A phenylalanine in a loop near the N-terminus marks this site on the target, a Fido domain-containing protein. Beside it lie helices that mix greasy side chains with charged ones. The binder is a 77-residue minibinder. All structures and outcomes here are computed, with binding judged from models of the complex rather than measured.

Target: MYAYLSEDTNFTKAEIRWAIDQCQRQGEPANAVLPFLEGWEYARQNFTEPNKKKMLGGLSDQISYLSMIVTDGRHLMSKPYRVTPVVFANGNVGTSPAHIPRTIYQLCQSGLFTEDIHAFLIEYLKIHPLEDGNGRVANILLNRQNVQAMNERTGFIYDNPKEEGWIDRAS

Starting binder: MKKKLNIEFPIKSAEELRSLLKAAGFSKAMQKLLVKIYETLMDDDDDDDGDFGENFSMEELIQAFRQRQYNEQINSQ

A model of the two together, with the target as the first chain:
């Protein structure tokens, strides 16, 4: 595990408030806060030029690595996706586990991550690729793209994308 | 085995917190982050009845960070 806090890592008060609130809103215990902040550090330092230069360092691998950090290693790069079916509260069904790797890869090749982060995340959450942490990963990616576009780290979106495409999991 | 945190609450200042964390053996990186969290929680005047201050207590966060640091020490053997 290589994603950990260093003395050079800095978070603003806005980032700290966001991380705590997101973990609370998603029903996570206090021990999720540090992995969330480490995931944020990873996301703000990555998802740039390397993804466009190589197939092996593509967007889907970067997202899988983010999910490993955010879940404190419960998801591994060698087995990043859920193996269980998912039925959402509205009756819709998440992507069949056998199809997740190809479907995520196709989404990552679509260009939506850079063109329309909300559309990307709506599709991501319809796929629902992880056993846990889909919401946390989605919120980190939303704010990473927002912060990059505005070049500031102060105004965080606490809700996952506000488009009607968010799909809550039946508990 | 989880280590019990032996810090008495409430903590009166960021400087007191930093000293207590150092004495409790937190890494410098965790000291820095926990102090920043404390400052964030204490610096927000509107949190008295608000969303933020009711989520996690400073004690819960310190205990969670301690457990993570302990797990990392075991795994780095």
């Amino acid at each position: 595990m290589y994603a950990y806090l260093s003395e050079d890592t800095n978070f603003t008060k806005a980032e700290i408030r966001w991380a705590i609130d997101q973990c609370q809103r998603q029903g996570e215990p206090a021990n999720a806060v540090l992995p969330f902040l480490e995931g944020w550090e990873y996301a703000r330092q990555n998802f740039t030029e390397p993804n466009k230069k190589k197939m092996l360092g593509g967007l889907s691998d970067q997202i899988s690595y983010l999910s490993m950090i955010v879940t404190d290693g419960r998801h591994l790069m060698s087995k990043p996706y859920r193996v269980t079916p998912v039925v959402f509260a509205n009756g819709n069904v998440g992507t069949s586990p056998a199809h997740i790797p190809r479907t995520i890869y196709q989404l990552c090749q679509s260009g939506l991550f850079t063109e329309d982060i909300h559309a990307f995340l709506i599709e991501y959450l319809k796929i629902h690729p992880l056993e846990d942490g889909n919401g946390r990963v989605a919120n980190i990616l939303l704010n990473r793209q927002n912060v990059q576009a505005m070049n500031e780290r102060t105004g965080f979106i606490y809700d996952n994308p506000k488009e009607e495409g968010w799909i809550d999991r039946a508990s | 085995m989880k280590k019990k945190l032996n810090i008495e609450f409430p903590i009166k200042s960021a400087e007191e917190l930093r000293s207590l964390l150092k004495a409790a053996g937190f890494s410098k990186a965790m000291q820095k982050l926990l102090v920043k969290i404390y400052e964030t929680l204490m610096d927000d005047d509107d949190d008295d009845d608000g969303d933020f201050g009711e989520n996690f207590s400073m004690e819960e966060l310190i205990q969670a960070f301690r457990q993570r640091q302990y797990n990392e020490q075991i795994n780095s053997q």

In the starting model, the binder's second helix runs past target L5, F11 and I16, binder loop residue F56 rests among target I20, A30 and V33, and the third helix covers target L34. Substitutions always refer to the binder, and each mutant is built on and compared with the best design so far.

The first mutant combines D44L and R68Y, and the predicted consequence for complex formation is no real difference. Loop position 44 trades its salt bridge to target R17 for packing against it. On the third helix, R68 gives up salt bridges to target E38 and D72, but the tyrosine still covers L34, reaches M1 and hydrogen-bonds to E38. These contacts may offset the lost charge pairs. The starting design stays.

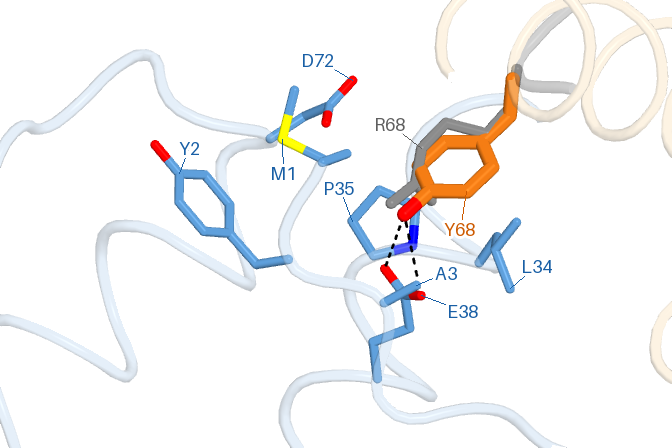
R68Y near target M1, L34, E38 and D72, with the old side chain gray, the new one orange and target residues blue. Each close-up shows one of several predicted models, with close polar atoms joined by dashes; the description keeps to bonds found in a majority of the models.

After L33T and F56K, the modelled interface is far less stable. Binder L33, on the second helix, sits against target L5, F11 and L37, and the smaller threonine exchanges L37 for L34. Lysine at 56 makes no lasting contact with the patch the phenylalanine covered, and the binder shifts. Making hydrophobic contact residues polar probably costs too much packing.

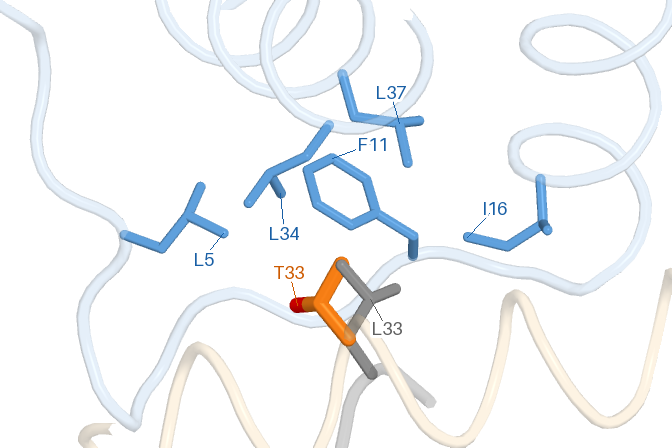
L33T among target L5, F11, I16, L34 and L37.

It seems from the prediction that L33F, K36W and D44K together are strongly unfavorable to binding. F33 leaves target L37 for T9 and L34, W36 adds N10 and F11 to the lysine's contact with I16, and K44 only grazes R17. The rings may crowd the helix, while the charge reversal removes a salt bridge.

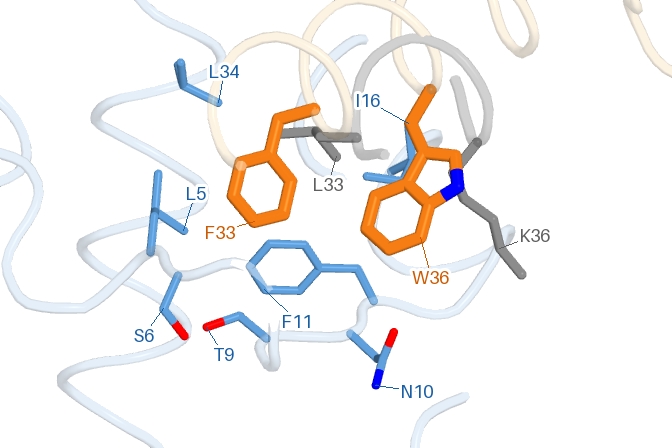
L33F and K36W beside target L5, T9, N10, F11 and I16.

For F52Q with R68I, the computed result is a loss. Loop position 52 has no persistent target contact either way. Isoleucine at 68 keeps target L34 but cannot pair with E38 or D72, which is the likelier explanation.

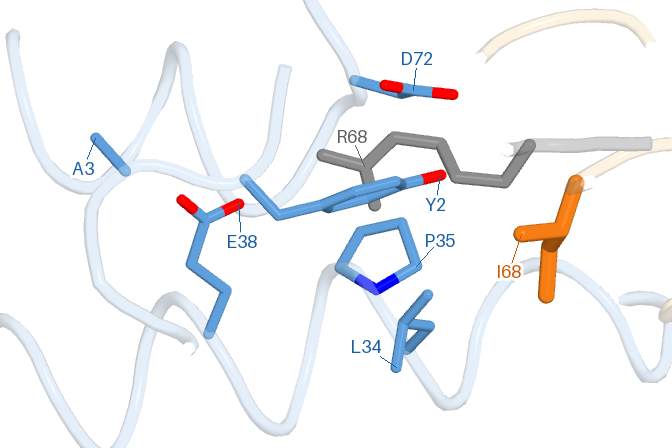
R68I with target L34, P35, E38 and D72.

With T40V and R68K, the modelled interface is about as stable as before. Valine, on the second helix, meets target K13, I16 and R17 just as threonine did. Lysine retains the salt bridges to target E38 and D72, so it appears a reasonable stand-in for arginine. Neither substitution is kept at this point.

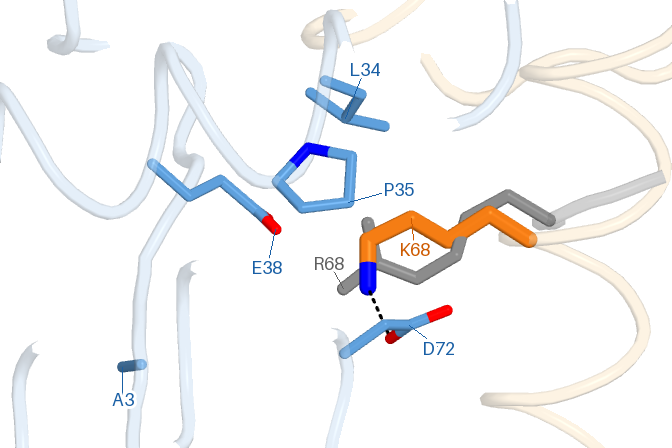
R68K with target L34, P35, E38 and D72.

K28H, A29N and A64Q are predicted to be very unfavorable as a set. On the second helix, H28 loses target E7, and N29 replaces alanine's packing on L5, S6 and E7 with a hydrogen bond to the S6 backbone. On the third, Q64 drops target A30 but bonds to the N31 backbone. Binder K32 also loses its backbone bonds to target E7 and T9, so the new polar contacts may not repay a looser hold on that loop.

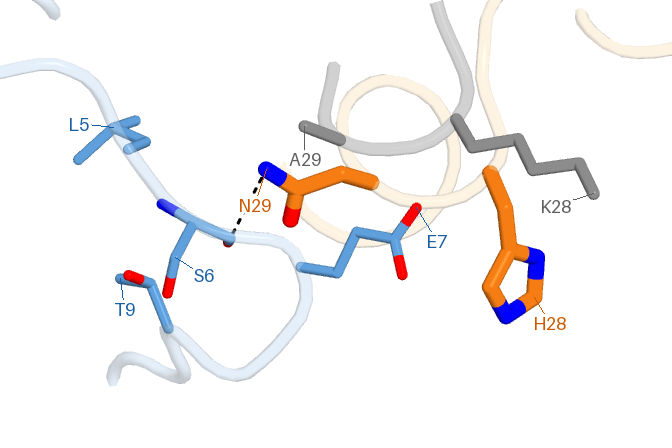
A29N and K28H along target L5, S6, E7 and T9.

Combining L33W, D44E and R68T gives a large predicted loss. Tryptophan leaves target L5 and L37 and lies against T9, N10 and F11. E44 keeps its charge but not the bridge to target R17, and T68 merely brushes N31, abandoning L34, E38 and D72. Any of these could contribute.

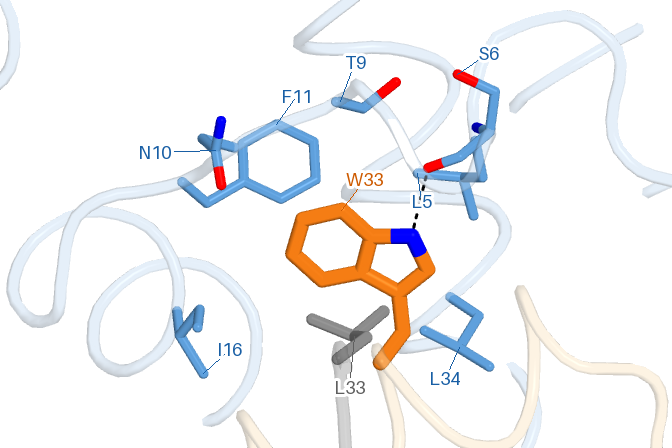
L33W near target L5, T9, N10 and F11.

The complex after A29S and L61F is predicted to be much less stable. A29 touched target L5, S6 and E7, and L61, on the third helix, touched V33. The mutant has no reliable pose, so contacts cannot explain the result.

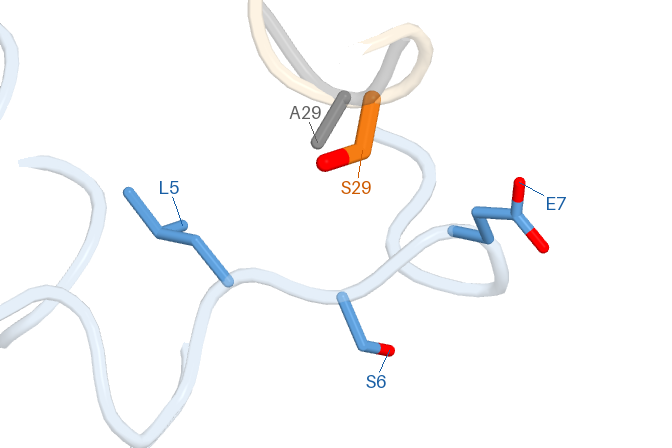
A29S beside target L5, S6 and E7.

T40I with E60I looks strongly unfavorable in the model. On the third helix, E60 hardly reached target A30, whereas isoleucine packs against I20, A30 and V33. However, the binder shifts, I40 leaves target K13, I16 and R17 for T12, and binder K28 and A29 lose contacts with the N-terminal loop. The added hydrophobic bulk may favor a poorer arrangement.

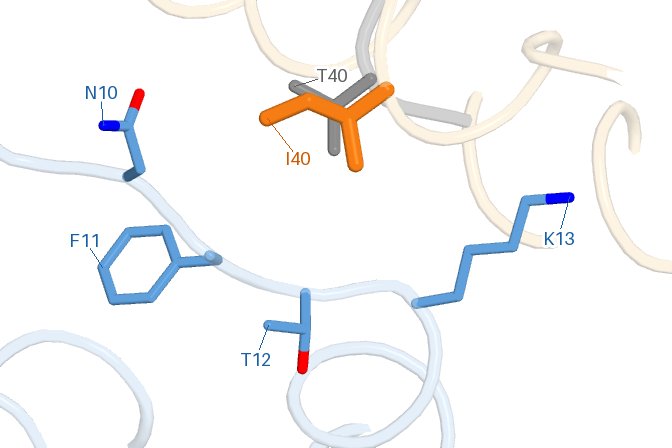
T40I near target N10, F11, T12 and K13, with the old binder laid onto the new pose.

For I37D, F56L and A64M, the computed consequence is a large loss. The original residues met target I16, the patch around I20 and V33, and A30 and N31, respectively. No trustworthy pose emerges, so a penalty for putting aspartate against I16 is only a guess.

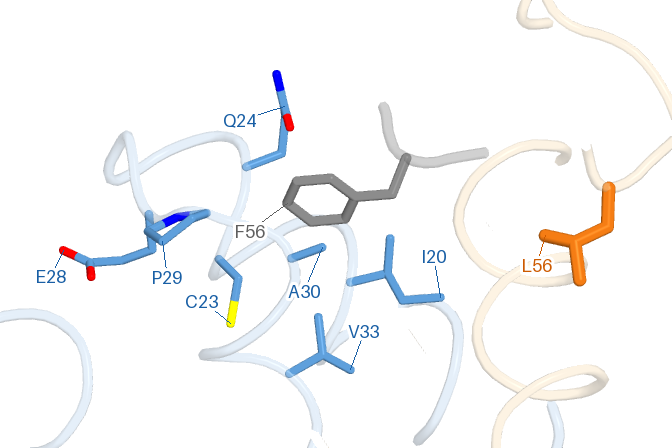
F56L by target I20, Q24, P29, A30 and V33, with the mutant laid onto the earlier design's pose.

After T40V and E60Q, the modelled interface is more stable, and this becomes the best design so far. V40 keeps target K13, I16 and R17, and Q60, like the glutamate, only skims A30. Binder L33 now reaches target I16, and K36 bonds to the F11 backbone. Valine plausibly suits I16 better than threonine does. Yet those same new contacts appeared with T40V and R68K without a gain, so neither substitution can take sole credit.

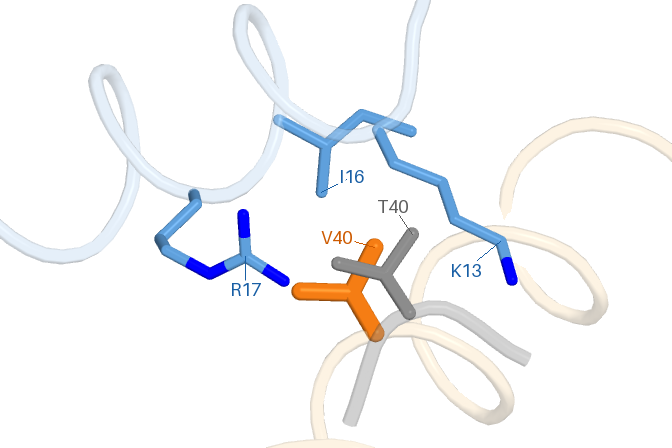
T40V against target K13, I16 and R17.

M30V with F52Y is predicted to be unfavorable to binding. M30, on the second helix, lightly touched target L5 and L34, and valine loses that reach. Y52 gains target R25 where phenylalanine had no regular partner, and binder E39 pairs with target K13. The contacts do not clearly account for the decline.

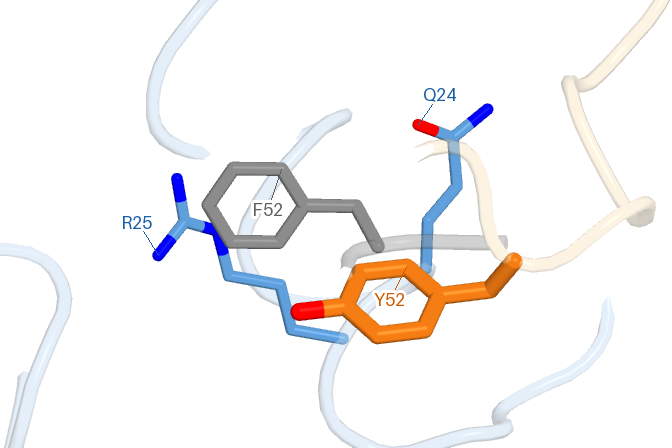
F52Y near target Q24 and R25, with the old binder laid onto the new pose.

Pairing L41M with F52Y makes essentially no predicted difference, and neither is kept. Position 41, on the second helix, grazes target I20 with either side chain, and Y52 finds no stable contact this time. That hints that M30V was the previous mutant's liability, though it is never tested alone.

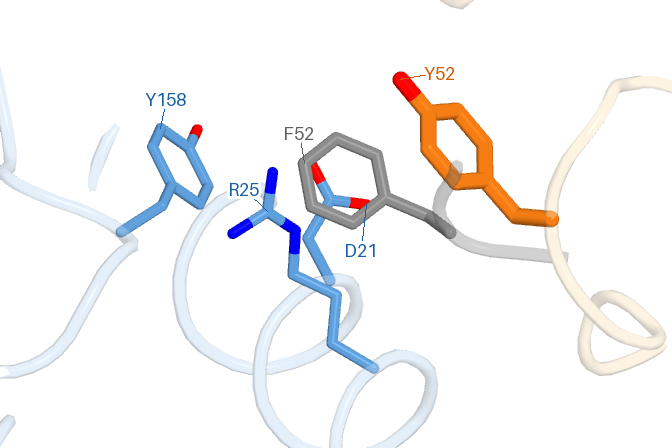
F52Y with target D21, R25 and Y158.

With I37L and L61D, the computed interface is far less stable. I37 rested on target I16, and L61 on A30 and V33. There is no dependable pose to inspect, but a carboxylate would be expected to suit that nonpolar surface poorly.

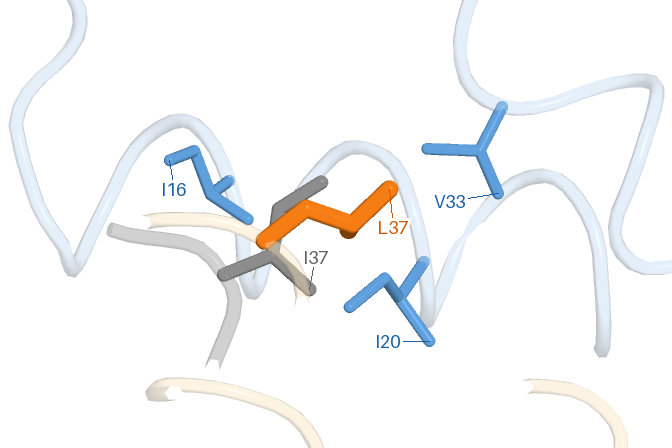
I37L near target I16, I20 and V33.

K36R and R68H together seem unfavorable in the prediction. Arginine at 36 keeps the bond to the target F11 backbone but loses I16, and binder L33 slips off target L5 and I16. Histidine, shorter and mostly neutral, holds target L34 without bridging to E38 or D72. Both losses plausibly matter.

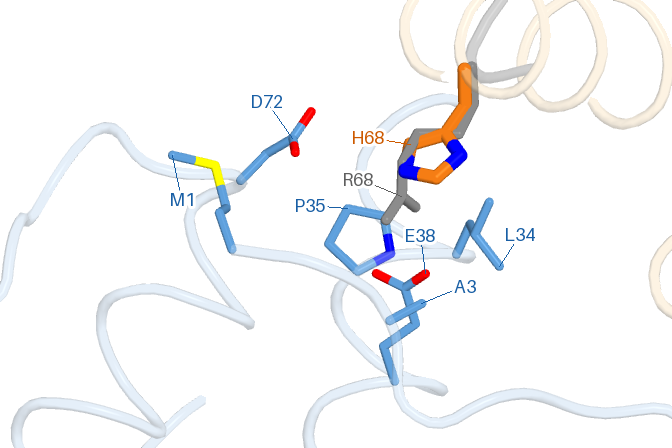
R68H with target L34, P35, E38 and D72.

For I7V, A29K and S57D, the predicted consequence is a gain, and all are kept. Loop position 7 stays clear of the target, and D57, also in a loop, just begins to touch target A30. K29 retains alanine's packing on target L5 and S6, adds E7 and bonds to the L5 backbone. Binder L41 and F52 settle onto target I20, although K28, K32 and L33 give up some contacts. A long, positive side chain plausibly suits the loop carrying E7, but its contribution is not isolated.

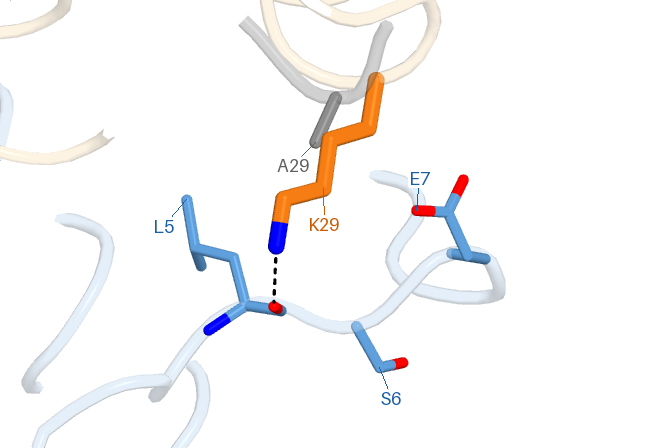
A29K against target L5, S6 and E7.

That mutant is the best overall, carrying I7V, A29K, T40V, S57D and E60Q. It has a confidently modelled interface and is predicted to bind better than the start.

Final binder: MKKKLNVEFPIKSAEELRSLLKAAGFSKKMQKLLVKIYEVLMDDDDDDDGDFGENFDMEQLIQAFRQRQYNEQINSQ

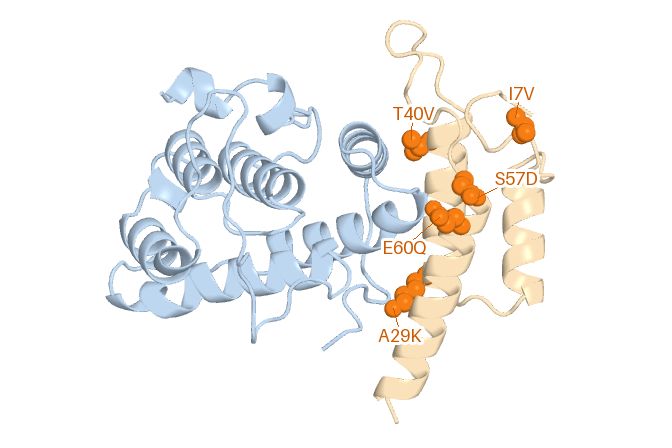
The final complex, with the target pale blue, the binder pale orange and side chains that differ from the start as orange spheres.

The predictions favor a hydrophobic center on the binder: leucine at 33 against target F11 and L37, isoleucine at 37 and valine at 40 on I16, phenylalanine at 56 over I20, A30 and V33, leucine at 61 by A30, and phenylalanine at 65 on L34. Around it they favor long polar side chains: lysines at 29 and 36 bonding to the target's N-terminal loop backbone, glutamine at 60 by A30 and N31, and arginine or lysine at 68 facing E38 and D72, with tyrosine apparently tolerated there. They argue against threonine or large rings at 33, charges at 37, 56 or 61, and shorter side chains at 68 that lose E38. Since every mutant combines substitutions, these preferences remain inferences.